The target is large ribosomal subunit protein eL18 from Candidatus Bathyarchaeota archaeon.

Target sequence: MLVKKTNPQLIELVKILQKASRKNCAPIWSAILQSLLKPRKHMARVNVGRIARVTRGGDTVAVPGKVLGSGKINHQITVAALGFSSTAVKRITSTGGRCITIGKLLEENPRGNHVKIIR

Starting binder sequence: DPAFLLSLVYMMLLVEDGDLKKALKMSKFIKKDADGKSKKDLRLFRMALKRLIREMKKDKKISKKDYNIAVKYYKEIKRKEKAAQ

A model of the two together, with the target as the first chain:
Amino acid sequence: MLVKKTNPQLIELVKILQKASRKNCAPIWSAILQSLLKPRKHMARVNVGRIARVTRGGDTVAVPGKVLGSGKINHQITVAALGFSSTAVKRITSTGGRCITIGKLLEENPRGNHVKIIR
Amino acid sequence: DPAFLLSLVYMMLLVEDGDLKKALKMSKFIKKDADGKSKKDLRLFRMALKRLIREMKKDKKISKKDYNIAVKYYKEIKRKEKAAQ
Repeated sequence: MLVKKTNPQLIELVKILQKASRKNCAPIWSAILQSLLKPRKHMARVNVGRIARVTRGGDTVAVPGKVLGSGKINHQITVAALGFSSTAVKRITSTGGRCITIGKLLEENPRGNHVKIIR
Repeated sequence: DPAFLLSLVYMMLLVEDGDLKKALKMSKFIKKDADGKSKKDLRLFRMALKRLIREMKKDKKISKKDYNIAVKYYKEIKRKEKAAQ
């Protein structure tokens, strides 16, 4: 549902970033790239409960893989991933959180500041 | 190079979405910026192109022409990587 397409306008955003900022890019994008270069069968699968245990309200996290719905979360977070189960979406959004694509995260926060990676 | 890294992330997101024709177009754009990049940056780009080619082999909708273009880019970037510092 949420993680189907990369926005074509991201191509233009990347070009602008090449020009505007060559530094302060957080190492999260290197980690995400390394995960994306792996075969699909090795992609992360991370349950909401695990995300909850390592986050606090207001955090933004990136999962270079799929977020699954097992476990409980009681605080608001933004989660960027390649995919979400329907249960994961329900549980994250029920606390006021957001489920977005990694492409959307790149668009919103290209430097990757203040993003935790979970895999 | 952070900007180069980000463009590779975007290319790989297109690959993960299965949009291999757009990923190829993105790779053409990235290739124009490949001169002068470090050996590490070019290695990452070569790996991204290898992954694109692997996925193109599985996709019945990808033309032989587009597949051959991806292979050509891969060979070009591999040569640049070997020559880079």

Every structure here is a model, and every verdict on binding is a prediction computed from its interface, not a measurement.

Q: What does Y10N/A48I do to the starting binder, in its first and third helices?

A: The pair is predicted to be harmful. Binder Tyr10 lies against target Leu10 and Val14, whereas the small, polar Asn only grazes target Leu106. Ile48 reaches target Leu33 and Leu37 better than Ala did, but the binder shifts and its Leu5 leaves target Leu33. Lost hydrophobic cover may outweigh the gain. The starting binder remains the working design.

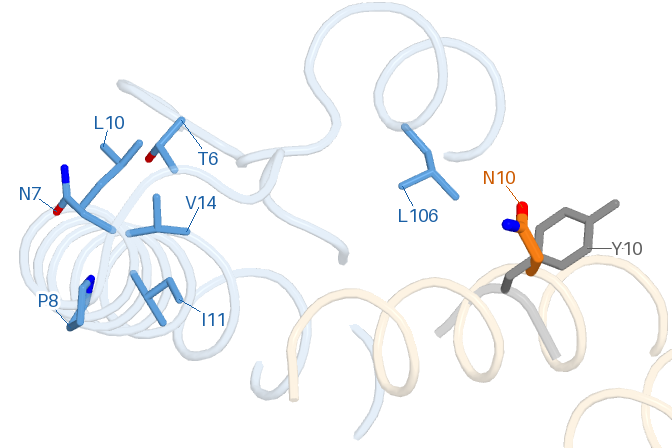
Y10N near target Leu10, Val14 and Leu106, with the old side chain gray, the new one orange and target residues blue. The close-ups each come from a single predicted structure, whose polar contacts are dashed; the text counts only contacts that most of the models share.

Q: How does Y10M/L13S fare, with both swaps in the first helix?

A: It is predicted to be very harmful and is dropped. Binder Leu13 normally meets target Leu36 and Ile102, greasy partners poorly suited to Ser, and Met10 lacks the broad ring of Tyr. The variant cannot be placed reliably, so these explanations are inferences.

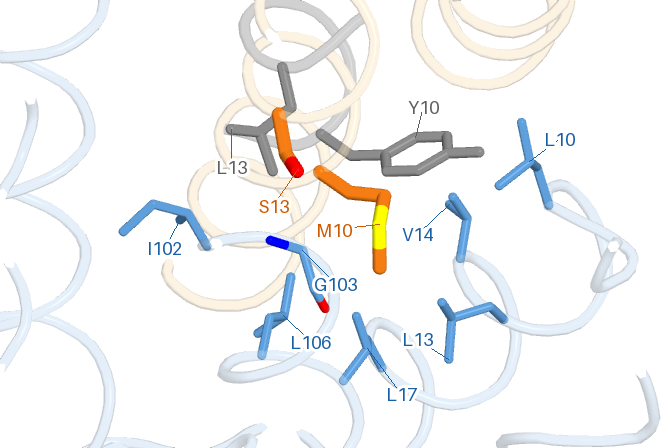
Y10M/L13S beside target Leu10, Val14 and Ile102.

Q: What about A3H/A48L, in the opening loop and third helix?

A: These swaps are predicted to be very harmful and are discarded. Binder Ala3 touches target Gln18, and Ala48 brushes target Leu37. Either larger replacement might crowd its surroundings, but no dependable pose emerges to show it.

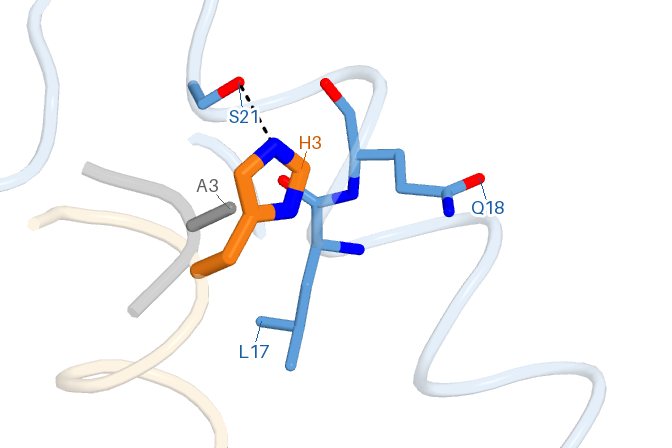
A3H near target Leu17, Gln18 and Ser21.

Q: What follows from P2A/L14Y, in the opening loop and first helix?

A: This trial is predicted to be harmless, with no gain to carry forward. Binder Ala2 keeps the contact Pro made with target Cys25, and neither Leu nor Tyr at 14 steadily engages the target. As the pose shifts, binder Met26 finds target Leu13 and binder Ala3 leaves target Gln18.

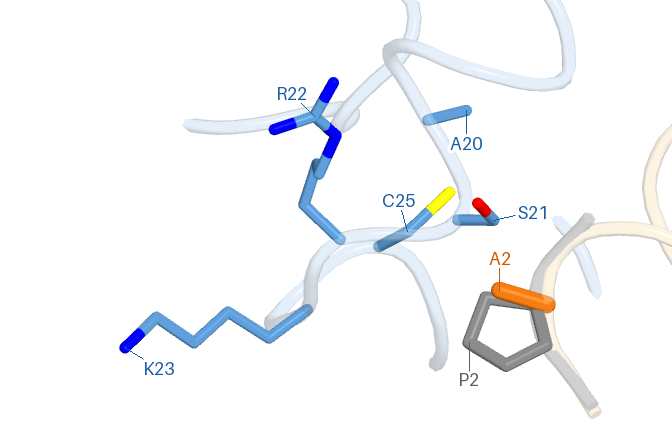
P2A beside target Ser21 and Cys25.

Q: How does the binder respond to L13M/F29W, in its first two helices?

A: The combination is predicted to be very harmful and is set aside. Binder Met13 keeps target Leu36 and Ile102 and adds Leu82, while the larger ring at 29 moves from target Lys15 to Ile11. However, binder Leu5 loses target Trp29, Ser30 and Leu33, suggesting that the first helix sits less well.

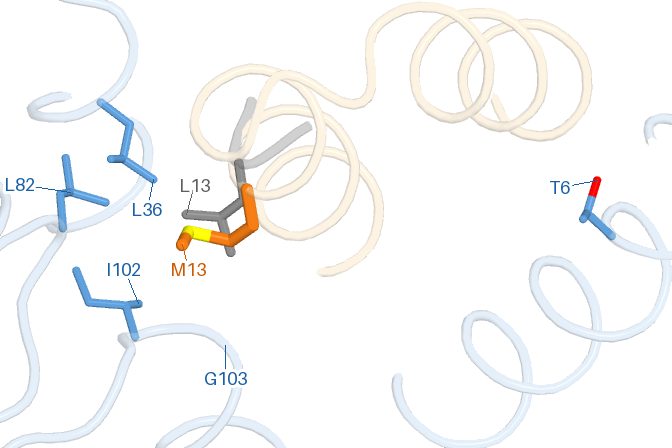
L13M among target Leu36, Leu82 and Ile102.

Q: What happens with V15D/R51E, in the first and third helices?

A: The two acids are predicted to be very harmful, and neither stays. Binder Arg51 hydrogen-bonds to the backbone of target Leu36 and Lys38, which Glu cannot do in the same way. Binder Val15 has no steady target partner, so Asp might instead disturb the binder's fold. With the pose uncertain, the cause is too.

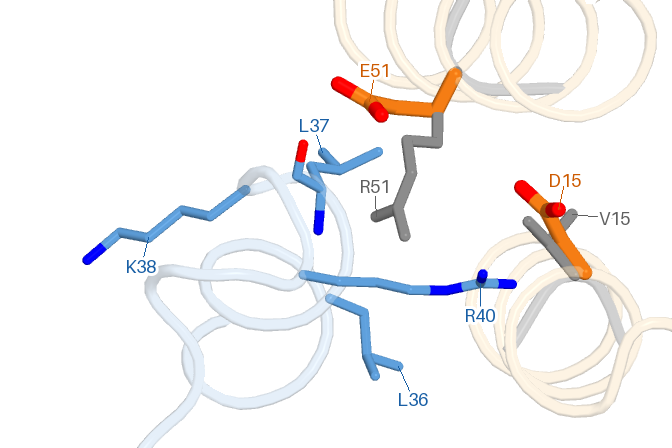
V15D/R51E overlaid on the earlier pose, near target Leu36, Lys38 and Arg40.

Q: And P2I/M12R, in the opening loop and first helix?

A: This pair is predicted to be very harmful and is rejected. Binder Met12 covers target Leu36 and Leu37. In a different pose, Arg12 bonds to the backbone of target residues 36 to 38 but brings positive charge near target Arg40. Binder Ile2 extends from target Cys25 to Ser30 and Leu33, apparently without compensating.

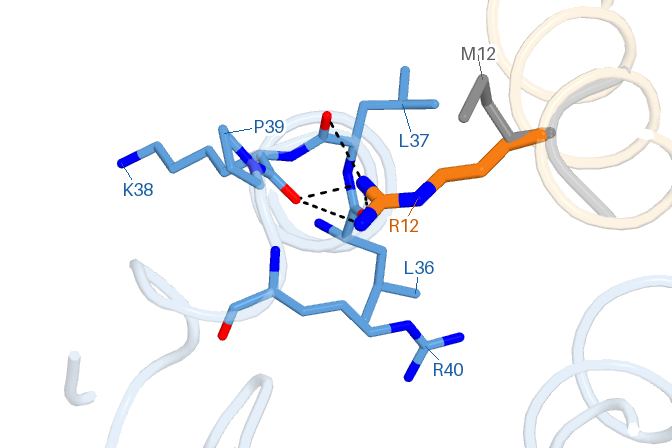
M12R near target Leu36, Leu37 and Arg40, with the old binder overlaid on the new pose.

Q: What does L8Y/R51Y do, in the first and third helices?

A: It is predicted to be very harmful, leaving the working design unchanged. Binder Leu8 rests against target Leu33, where a ring may fit poorly, and Tyr51 removes the Arg that bonded to the target backbone. No credible placement separates the two effects.

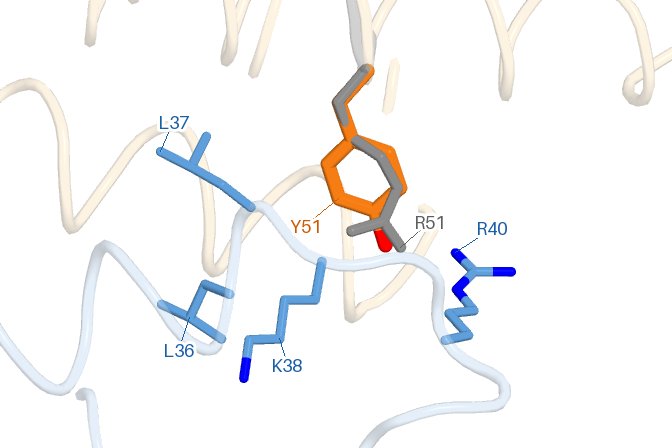
R51Y overlaid on the earlier pose, near target Leu36, Lys38 and Arg40.

Q: How does L13K/A48F turn out, again in those helices?

A: The swaps are predicted to be very harmful and are abandoned. Binder Lys13 would put a charge against hydrophobic target Leu36 and Ile102, while Phe48 would add bulk near target Leu37. Both are plausible problems, though the model settles on no pose.

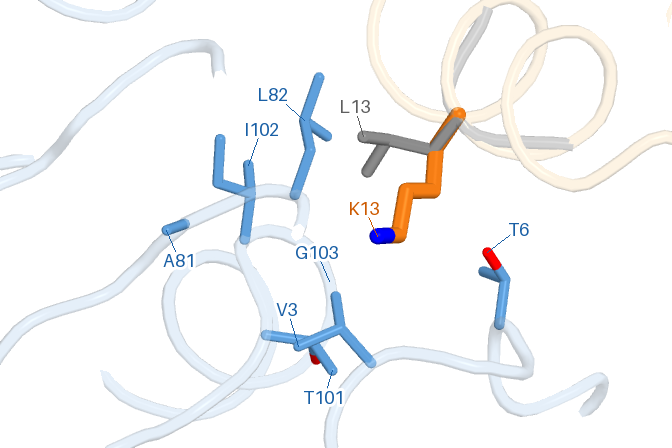
L13K overlaid on the earlier pose, near target Leu82 and Ile102.

Q: What comes of L6I/M26R, in the first and second helices?

A: The trial is predicted to be harmful and is not kept. Binder Ile6 retains target Trp29 but trades Leu17 and Cys25 for Leu106. Binder Arg26 loses the contact Met made with target Val14, perhaps because that nonpolar surface offers a charge nothing.

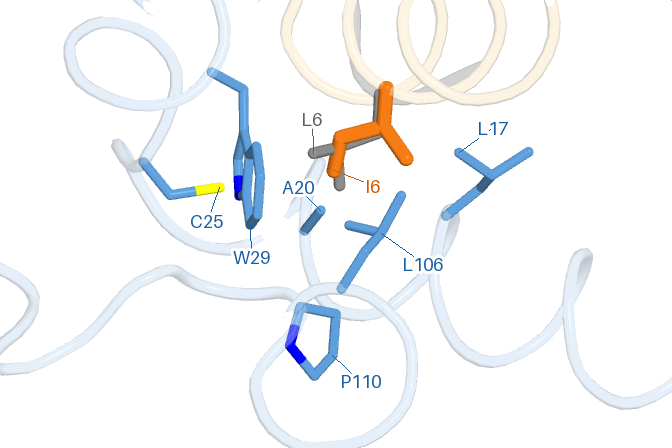
L6I among target Leu17, Cys25, Trp29 and Leu106.

Q: What is the effect of D1S/E16F, at the binder's tip and in its first helix?

A: Together they are predicted to be helpful, and this becomes the working design. Binder Glu16 gives up a salt bridge with target Arg40, and Phe settles against target Leu82. Burying nonpolar surface may be worth more here than pairing charges. Position 1 has no steady target contact either way, although its share is not isolated.

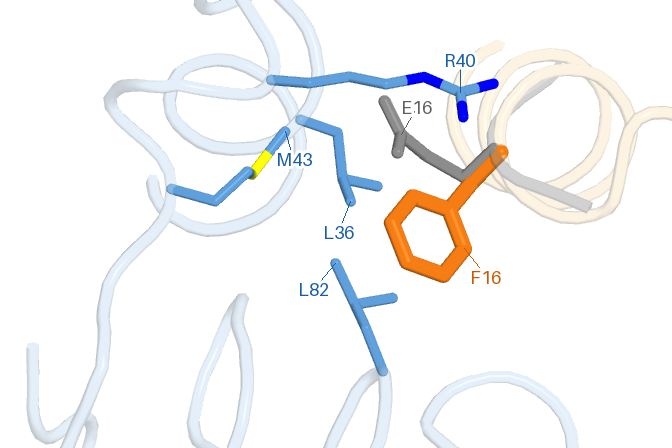
E16F near target Arg40, Met43 and Leu82.

Q: On this background, what does P2L/L6Q do in the opening loop and first helix?

A: It is predicted to be harmless but no better, so it is not adopted. Binder Leu2 keeps target Ser21 and adds Ala26 and Trp29. Binder Gln6 keeps target Trp29 and Leu106, exchanges Ser21 for Leu17, and bonds to the Pro110 backbone. Losses may offset this: binder Leu5 leaves target Trp29 and Leu33, and binder Phe29 leaves target Val14.

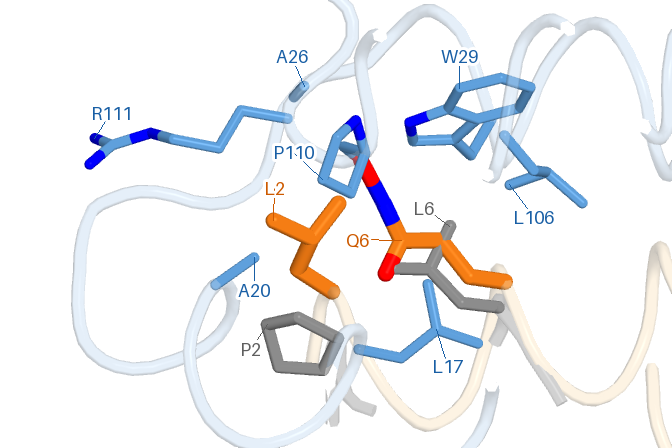
P2L/L6Q near target Ala26, Trp29 and Pro110.

Q: How does M12R/F29N fare, in the first two helices?

A: Predicted to be very harmful, it is dropped. In the working design, binder Met12 covers target Leu33, Leu36 and Leu37, and binder Phe29 covers target Ile11 and Val14. Polar replacements probably spoil these hydrophobic patches, and no trustworthy pose remains.

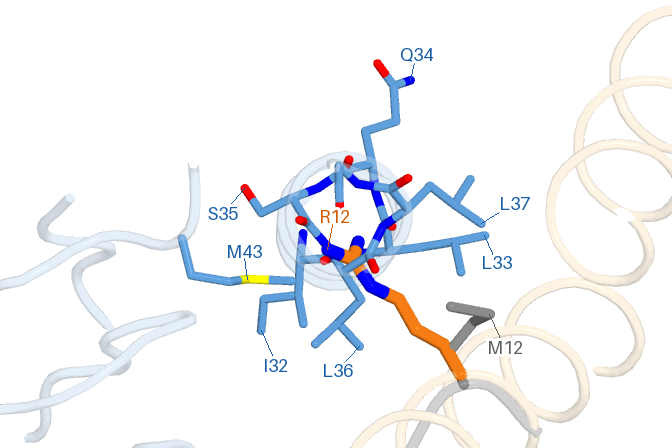
M12R overlaid on the earlier pose, near target Leu33, Leu36 and Leu37.

Q: What about L8F/L13M, both in the first helix?

A: The pair is predicted to be very harmful and is discarded. Binder Phe8 still meets target Leu33, and binder Met13 adds target Leu82 and Gly103 to Leu36 and Ile102. The contacts do not explain the decline, though Met13 also appeared in an earlier poor result.

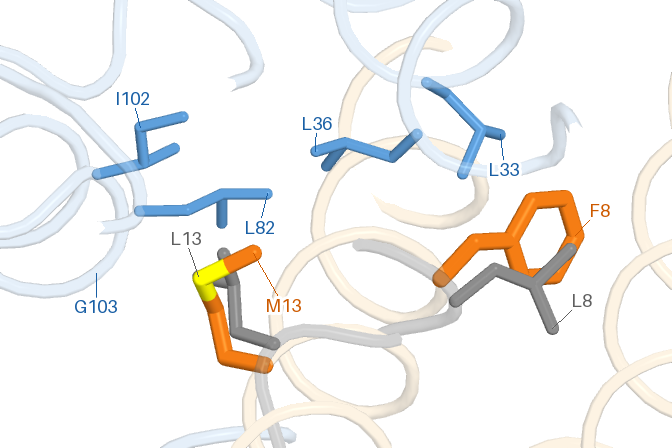
L8F/L13M beside target Leu33, Leu36, Leu82 and Ile102.

Q: What does F29Y/R51E do, in the second and third helices?

A: These swaps are predicted to be harmless, and the working design stands. Binder Tyr29 keeps target Ile11 but loses Val14. Binder Glu51 only skims target Leu37, giving up a bond to the target Lys38 backbone but also removing a like charge near target Arg40. This points toward Asp15 as the problem in V15D/R51E, although the background differs.

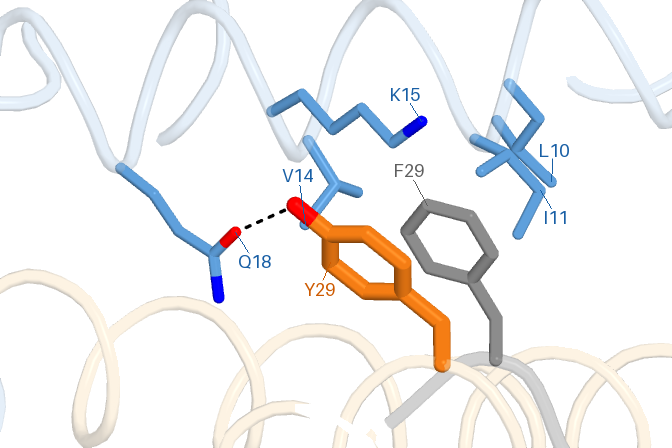
F29Y near target Ile11 and Val14.

Q: And K22V/M47I, in the same two helices?

A: The trial is predicted to be neutral and is not carried forward. At binder position 22, a glancing contact moves from target Val3 to Lys5 and Leu10. Binder Ile47 meets target Leu37 as Met did, suggesting that either nonpolar chain serves. Binder Asp19 also gains target Lys4.

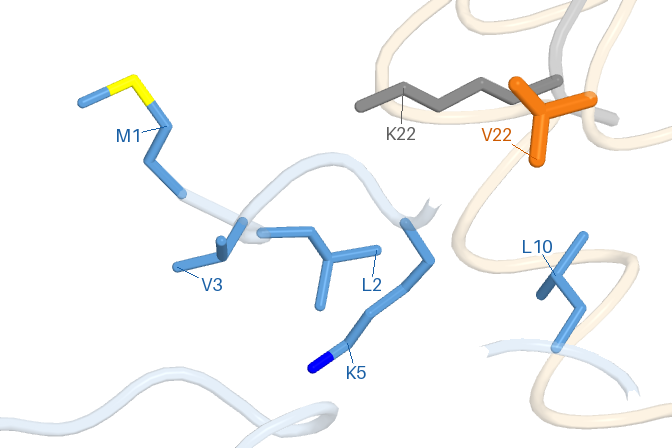
K22V near target Val3, Lys5 and Leu10.

Q: What happens with L6P/F29I, in the first and second helices?

A: The combination is predicted to be helpful and becomes the working design. Binder Pro6 keeps target Trp29 and trades Ser21 and Leu106 for Leu17; proline is often tolerated near a helix's start. Branched Ile29 adds target Leu10 to Ile11 and Val14. Binder Val9 gains target Ile32, while binder Ala3 and Leu5 lose contacts. A closer hydrophobic fit is plausible, but neither swap can take sole credit.

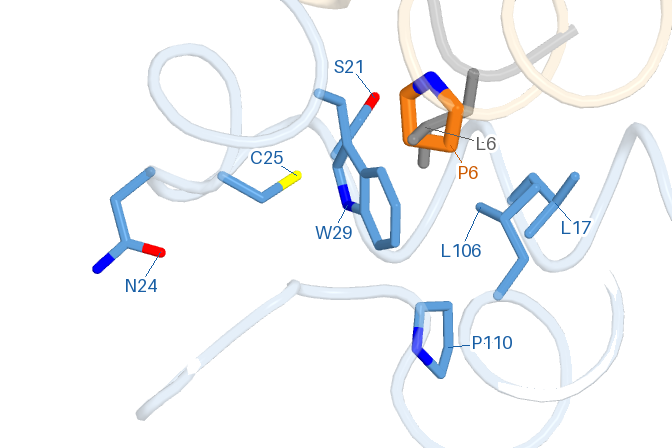
L6P beside target Leu17 and Trp29.

Q: How does S7E/L44I fare, in the first and third helices?

A: It is predicted to be harmless, without earning a place. Binder Glu7 reaches target Leu17 and Gln18 more fully than Ser and hydrogen-bonds to target Ser21. Binder Ile44 preserves the contact with target Leu33. Binder Asp17 gains target Met1, and binder Asp33 pairs with target Arg22. These polar additions may do little more than replace bonds to water.

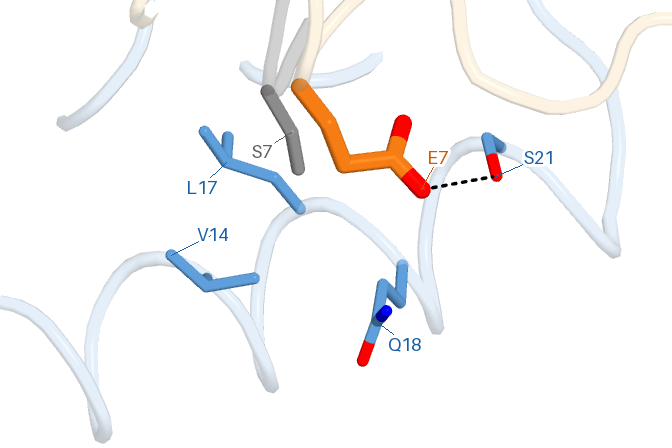
S7E near target Leu17, Gln18 and Ser21.

Q: What does L8A/L44V do, in those same helices?

A: The swaps are predicted to be harmful and are left out. Both smaller side chains still touch target Leu33, and binder Val44 adds target Gln34, but they probably cover the patch less fully. Binder Arg51 also loses its bond to the target Lys38 backbone.

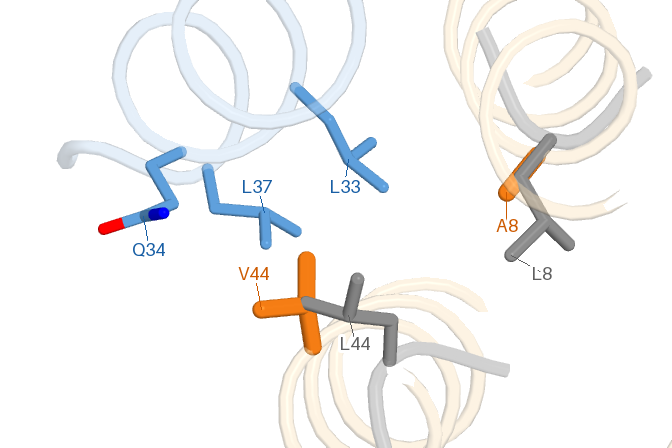
L8A/L44V around target Leu33, Gln34 and Leu37.

The best design overall carries D1S/L6P/E16F/F29I. It is predicted to bind better than the start, with a confidently modelled interface.

Final binder sequence: SPAFLPSLVYMMLLVFDGDLKKALKMSKIIKKDADGKSKKDLRLFRMALKRLIREMKKDKKISKKDYNIAVKYYKEIKRKEKAAQ

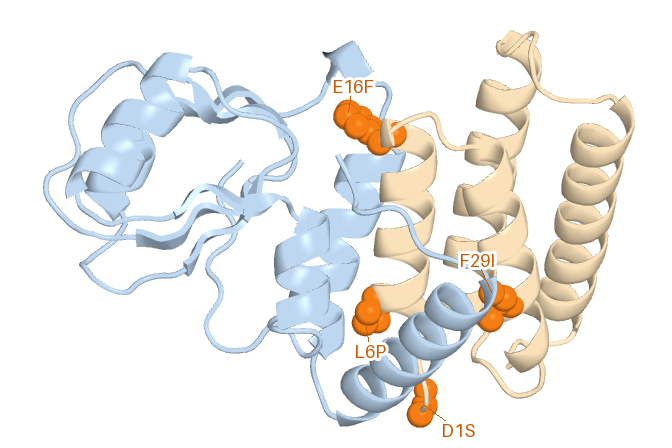
The final complex, with the target pale blue, the binder pale orange and side chains that differ from the start as orange spheres.

For this target, the predictions favor well-fitted hydrophobic side chains, chiefly along the binder's first helix. Binder Pro6 and Val9 cover target Trp29, while binder Leu8, Met12, Leu44 and Met47 cover the patch around target Leu33 and Leu37. Binder Leu13 meets target Leu36 and Ile102, Phe16 meets target Met43 and Leu82, and Tyr10 meets target Leu13 and Leu106. On the second helix, Met26 and Ile29 supply nonpolar surface for target Leu10 and Val14.

The predictions argue against replacing binder Tyr10, Leu13 or Leu8, placing Arg at 12 or 26 or Asp at 15, and enlarging Ala48, although every swap was tested with a partner. Binder positions 2, 7, 14, 22 and 47 look more forgiving, and extra polar contacts bring no clear predicted gain.